Q: What is the target, and where does the binder sit?

A: It is a SprT-like domain-containing protein from Cyanophyceae, possibly a single domain of it. A 64-residue minibinder lies against two helical stretches and nearby loops. All structures and binding outcomes here come from a prediction model rather than from measurement.

Q: The target sequence is: MADPFVRGSDYLNRVRQLALDPSDIELPEDINDRIRICTWIGEHGDAVNAELQSCLDACHQCFGGDRRRPMRILAAPLAERLGVDALCNIHLDPVVIFVDVGRIDPADWLSVVVHEYAHAHLKSPGHGRSFLEVVTHLCLGLGLPPPTVEGTGDAPDDEKLLRHWPHCQSTRDPQRWWRGSP

The starting binder is: MSSKGMTKEELIKEIYKLARDFLYKNMPEERAEDWLDEIREYMKKKNVEELQEFLELWEEIAAN

Co-folded model of the target and the binder:
Amino acid sequence: MADPFVRGSDYLNRVRQLALDPSDIELPEDINDRIRICTWIGEHGDAVNAELQSCLDACHQCFGGDRRRPMRILAAPLAERLGVDALCNIHLDPVVIFVDVGRIDPADWLSVVVHEYAHAHLKSPGHGRSFLEVVTHLCLGLGLPPPTVEGTGDAPDDEKLLRHWPHCQSTRDPQRWWRGSP
Amino acid sequence: MSSKGMTKEELIKEIYKLARDFLYKNMPEERAEDWLDEIREYMKKKNVEELQEFLELWEEIAAN
């Protein structure tokens, strides 16, 4: 059985290769912190990814099999400079969704995955009409409140609202959580 | 193995030996070498107390 540190190191190396930019995956400068993150991932990563896979599968169930795009979903510590809870590399086949589970409570994971699933489904980074339609379809199918983007205000701001949907409060500190300190 | 009374140089040698032996055994050579380069640079910047803690970490890793 490989040591958790080795398993986590292998995992992070693979995730950095799948990211649009390897620097989008957080690697602390302190090597003790890197070892802790690798060890935590080696111990817990499979279980976390199984929970994320359930969210992805739920999104897939909202579409017929002929409309489902092949996708992967992976937990990853995302660089703080990105300011996001998740992101999608739409340039891969299959498309890869990354979720920073160290930033958001599991109760909010499905909503965050819905957002990224819409990008993956459309292979588009945009937050326009098509994105809204996919997110709304998913929310209705999953029993989530859909975004409220009525044309009652400034139309240019609708894209900004969708860009920040879902609004999840950070319930975790990723600097501590990924190192095994809840 | 006790780190008390070890000099910084002795700590660096012992840590490097443990890390090298573990890393080359458990990962591809290129990745092991990348880790070892960073470990070497880290240890240059650390004092004896920090290196004692780092040795304990590597002793635990190597004991698996």

What does the site offer?

A: Target F5, V6, I31 and I35 provide hydrophobic surface, among the polar or charged D3, S9, D10, N32, R34 and R36.

Q: The first variant changes the binder's M to F at position 27 and E to D at position 53. What happens?

A: The modelled interface improves, making this the current lead. Binder M27, in a loop, only grazes target S9, whereas F27 rests against F5, V6 and S9. D53 gains a faint contact with target R36. The ring plausibly covers hydrophobic surface better, but neither mutation is tested alone.

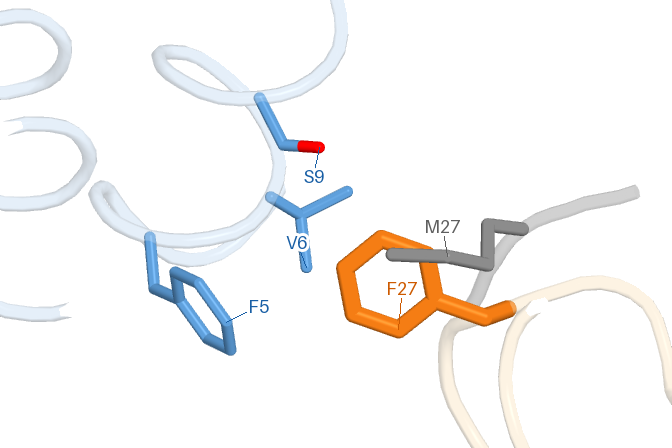
M to F at position 27 beside target F5, V6 and S9, with the old side chain gray, the new one orange and target residues blue. Here and below, any dashes link polar atoms that lie close in one sampled model; the text goes by what most predictions agree on, which may be fewer bonds.

Q: What about L to V at position 57 and I to V at position 61?

A: The modelled interface deteriorates, so the lead stays. In the third helix, binder L57 packs against target I35 and R36, which V57 only brushes. Position 61 makes light contact either way. Valine may be too short here.

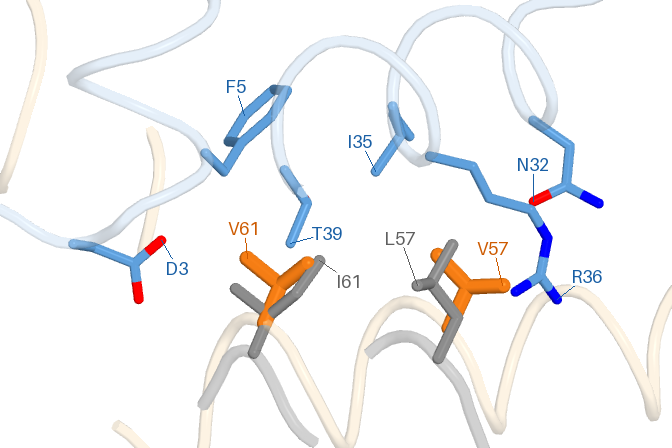
Valines at positions 57 and 61 near target F5, I35 and R36.

Q: And M to L at position 1, F to N at position 22 and N to S at position 64?

A: These improve the modelled interface and are carried forward. In the first helix, binder F22 lies against target D3, F5 and V6; N22 instead hydrogen-bonds to D3. Binder L23, W58 and I61 gain packing on target F5, perhaps because the ring's removal makes room, though R31 loses its hydrogen bond to target S9. S64 settles against target D3 and P4, while position 1 has no lasting contact. The credit cannot be divided.

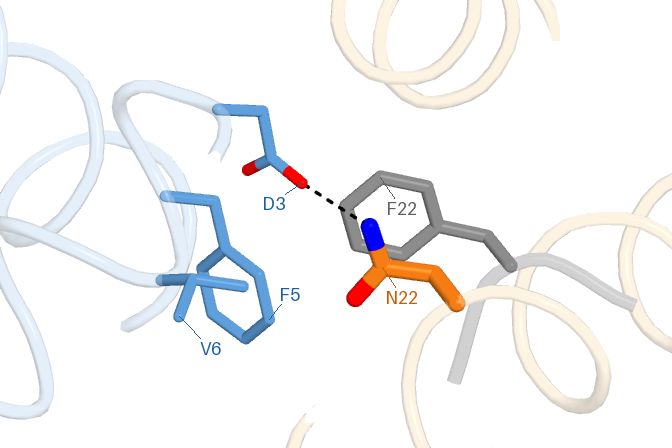
F to N at position 22 beside target D3, F5 and V6.

Q: L to E at position 23, F to G at position 54 and I to S at position 61?

A: The modelled interface deteriorates sharply, leaving no reliable placement. In the lead, binder L23 and I61 cover target F5, and F54 covers N32 and I35. Stripping away three hydrophobic side chains probably removes too much packing.

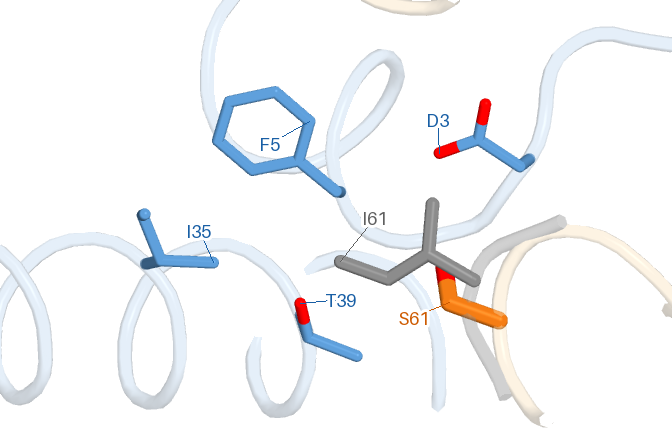
I to S at position 61, with the designs overlaid, near target D3, F5 and I35.

Q: E to Q at position 59?

A: The modelled interface improves, and this becomes the current lead. Neither side chain at this third-helix position steadily touches the target, and binder S64 loses its packing on target D3. A negative charge disappears, but the contacts do not explain the gain.

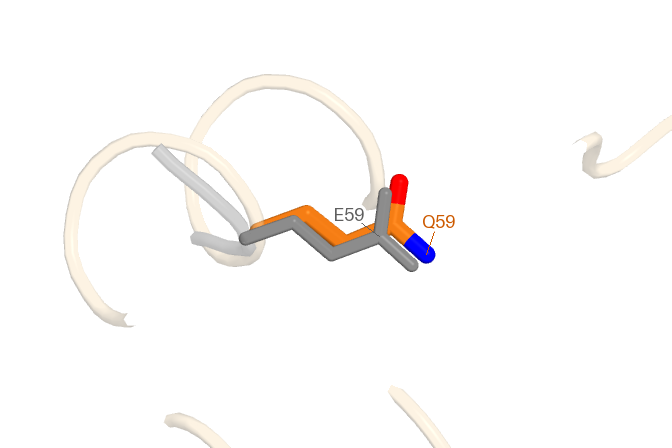
E to Q at position 59, with no target residue close enough to draw.

Q: Y to R at position 42, F to W at position 54 and L to V at position 57?

A: A large deterioration follows, with no dependable model of the complex. Binder Y42, in the second helix, normally packs against target I31 and N32 and hydrogen-bonds to N32. F54 and L57 cover target I35. Changing charge, bulk and reach together probably spoils that fit.

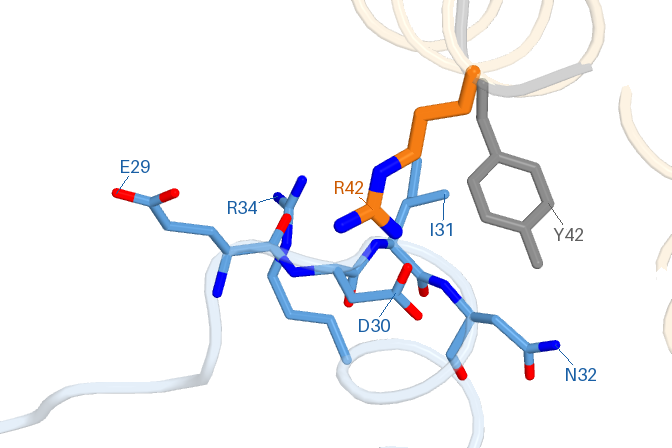
Y to R at position 42, with the designs overlaid, near target I31, N32 and R34.

Q: N to Q at position 26 and Y to H at position 42?

A: The modelled interface deteriorates badly, and the binder's position becomes uncertain. Binder N26 sits against target V6, and glutamine is longer. Histidine may not reproduce tyrosine's packing and its hydrogen bond to target N32. Either mutation could be responsible.

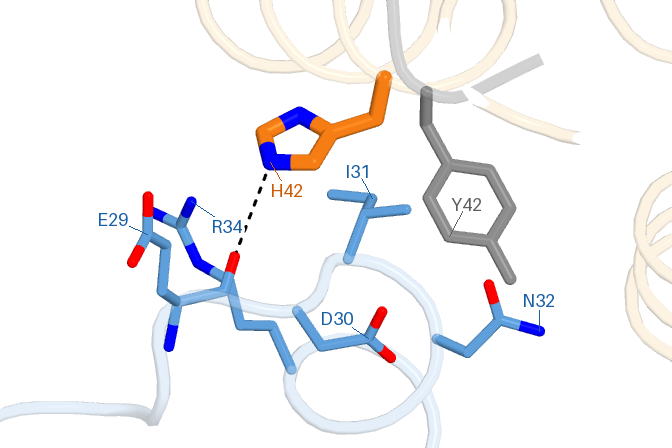
Y to H at position 42 near target I31, N32 and R34.

Q: N to Y at position 22?

A: The modelled interface deteriorates greatly. Binder Y22 keeps the hydrogen bond to target D3 and adds packing on F5. However, binder L23 loses target F5, Y42 loses its hydrogen bond to target N32, and D53 loses the salt bridge it makes with target R36 in the lead. The ring seems to displace better contacts, consistent with the earlier gain when F22 is replaced.

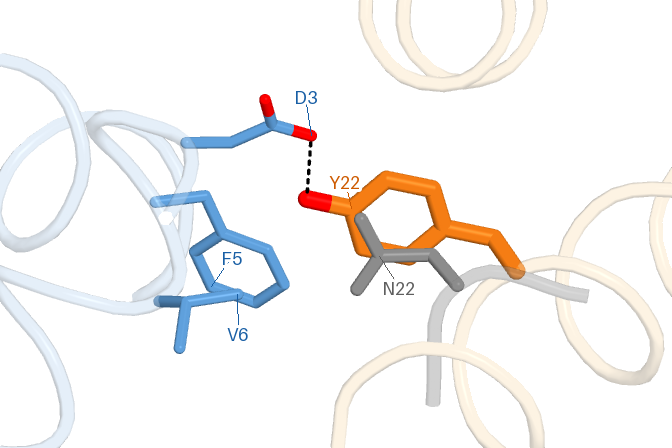
N to Y at position 22 beside target D3, F5 and V6.

Q: F to I at position 54?

A: This alone makes the modelled interface deteriorate severely, with no trustworthy pose. Binder F54 lies against target N32 and I35. Isoleucine is also hydrophobic, so the ring's size and flat shape probably matter.

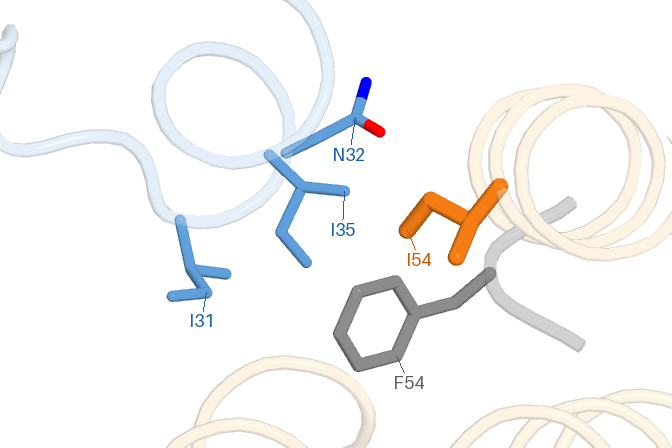
F to I at position 54 near target I31, N32 and I35.

Q: R to L at position 31, Y to L at position 42 and K to H at position 46?

A: The deterioration is large, and no convincing complex emerges. In the lead, binder R31 forms a salt bridge with target D10, Y42 hydrogen-bonds to target N32, and K46 skims target D30. Leucine can make neither polar interaction, but this variant cannot separate the causes.

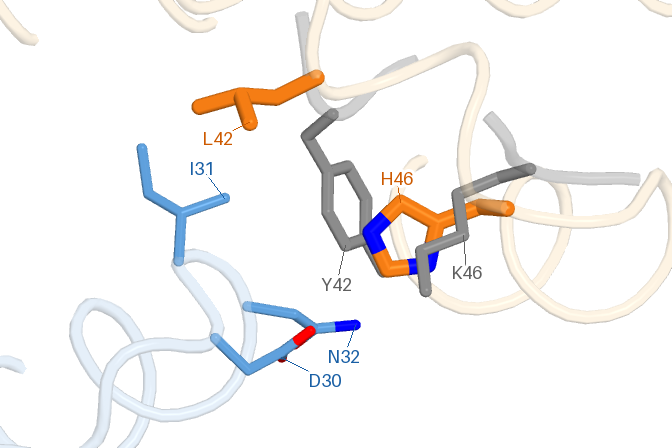
The mutations at positions 42 and 46, with the designs overlaid, near target D30, I31 and N32.

Q: E to N at position 38 and D to Q at position 53?

A: The modelled interface deteriorates markedly. Binder E38 and D53 form salt bridges with target R34 and R36, and D53 also hydrogen-bonds to N32. With neutral amides the binder docks differently, N38 meeting target L140 and Q53 meeting R129. The acids likely help hold it in place.

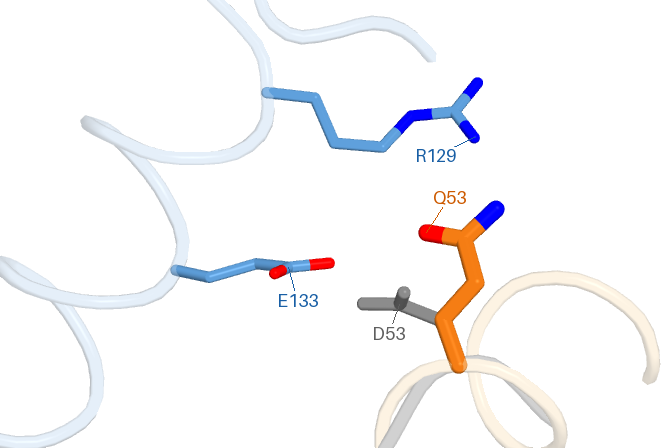
D to Q at position 53, with the designs overlaid, near target R129 and E133.

Q: R to V at position 31?

A: The modelled interface improves, giving a new current lead. Binder R31, in the second helix, gives up its salt bridge with target D10, and V31 makes no lasting contact. That bridge appears dispensable, though the contacts do not show why valine helps.

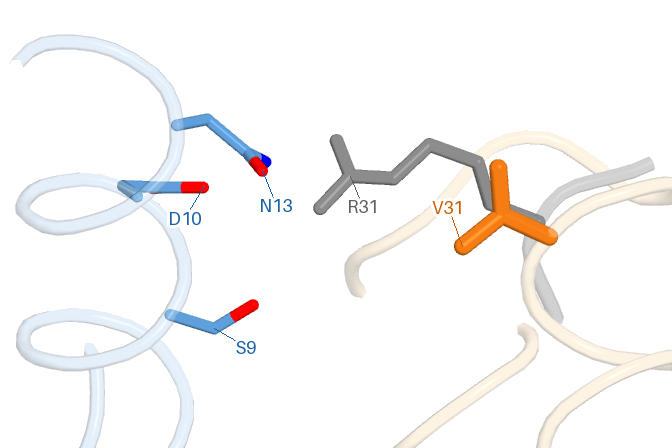
R to V at position 31 near target S9, D10 and N13.

Q: E to W at position 38 and F to L at position 54?

A: The modelled interface deteriorates substantially. Binder W38 packs against target E29 and R34 but cannot keep the salt bridge, and L54 shifts from target N32 and I35 to I31. Despite some new packing elsewhere, binder W35 and L57 lose target I35, and F27 loses target F5. The hydrophobic contacts seem to slip out of register.

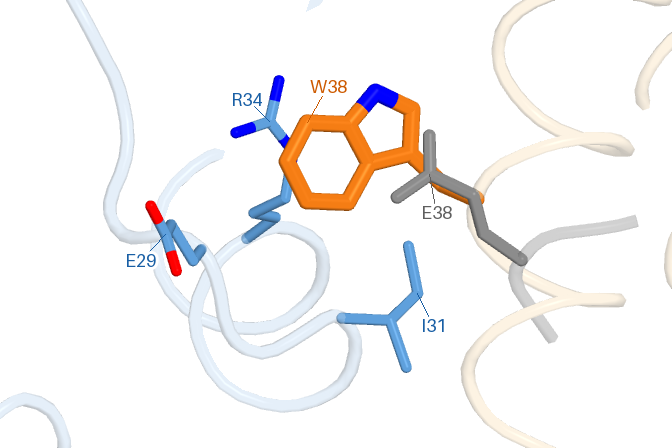
E to W at position 38 beside target E29, I31 and R34.

Q: N to L at position 26, I to L at position 39 and L to F at position 57?

A: Here the modelled interface deteriorates heavily, with no credible pose. Binder N26 touches target V6, while I39 and L57 both meet target I35. The replacements are all hydrophobic, so their shapes may be at fault, though no single one can be blamed.

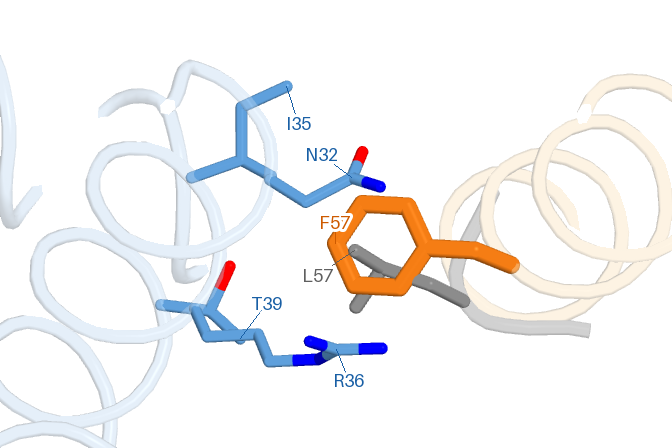
L to F at position 57 near target N32, I35 and R36.

Q: K to R at position 8?

A: The modelled interface is essentially unchanged, and the lead stays. This first-helix position keeps its charge and has no stable target contact either way.

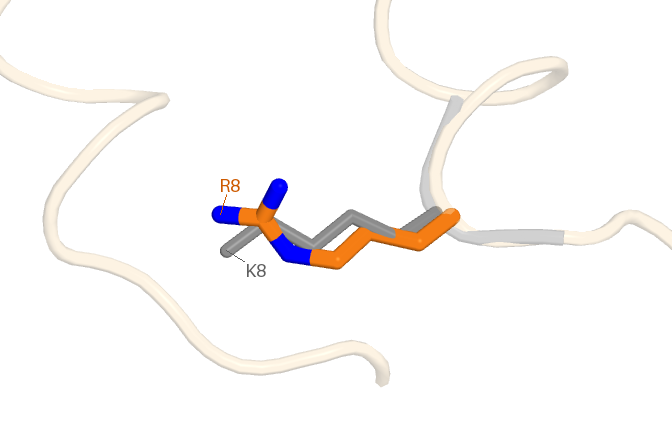
K to R at position 8, with no target residue close enough to draw.

Q: Which design is best overall?

A: The lead carrying L1, N22, F27, V31, D53, Q59 and S64. Its modelled interface is confidently placed and much improved over the start.

Its sequence is: LSSKGMTKEELIKEIYKLARDNLYKNFPEEVAEDWLDEIREYMKKKNVEELQDFLELWQEIAAS

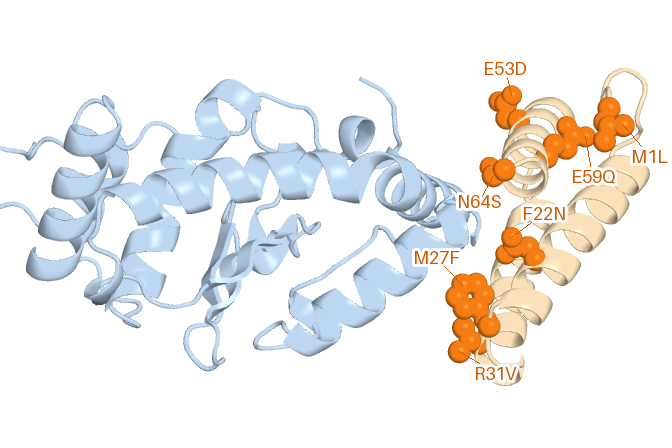
The final complex, with the target pale blue, the binder pale orange and side chains differing from the start as orange spheres.

Q: What does this target want from a binder?

A: The predictions favor hydrophobic cover on two patches. Binder L23, F27 and I61 meet target F5; I39, F54 and L57 meet target I35; and W35 and W58 span both. The case for phenylalanine at 54 is the most direct.

Around these, they favor a small polar residue at 22 facing target D3, tyrosine at 42 for target I31 and N32, and acids at 38 and 53 near target R34 and R36. Valine at 31 and glutamine at 59 help without steady contacts.

They disfavor tyrosine at 22 and isoleucine at 54. Replacing Y42, resizing L57 or neutralizing the two acids also fares poorly, though that evidence comes only from combined mutations.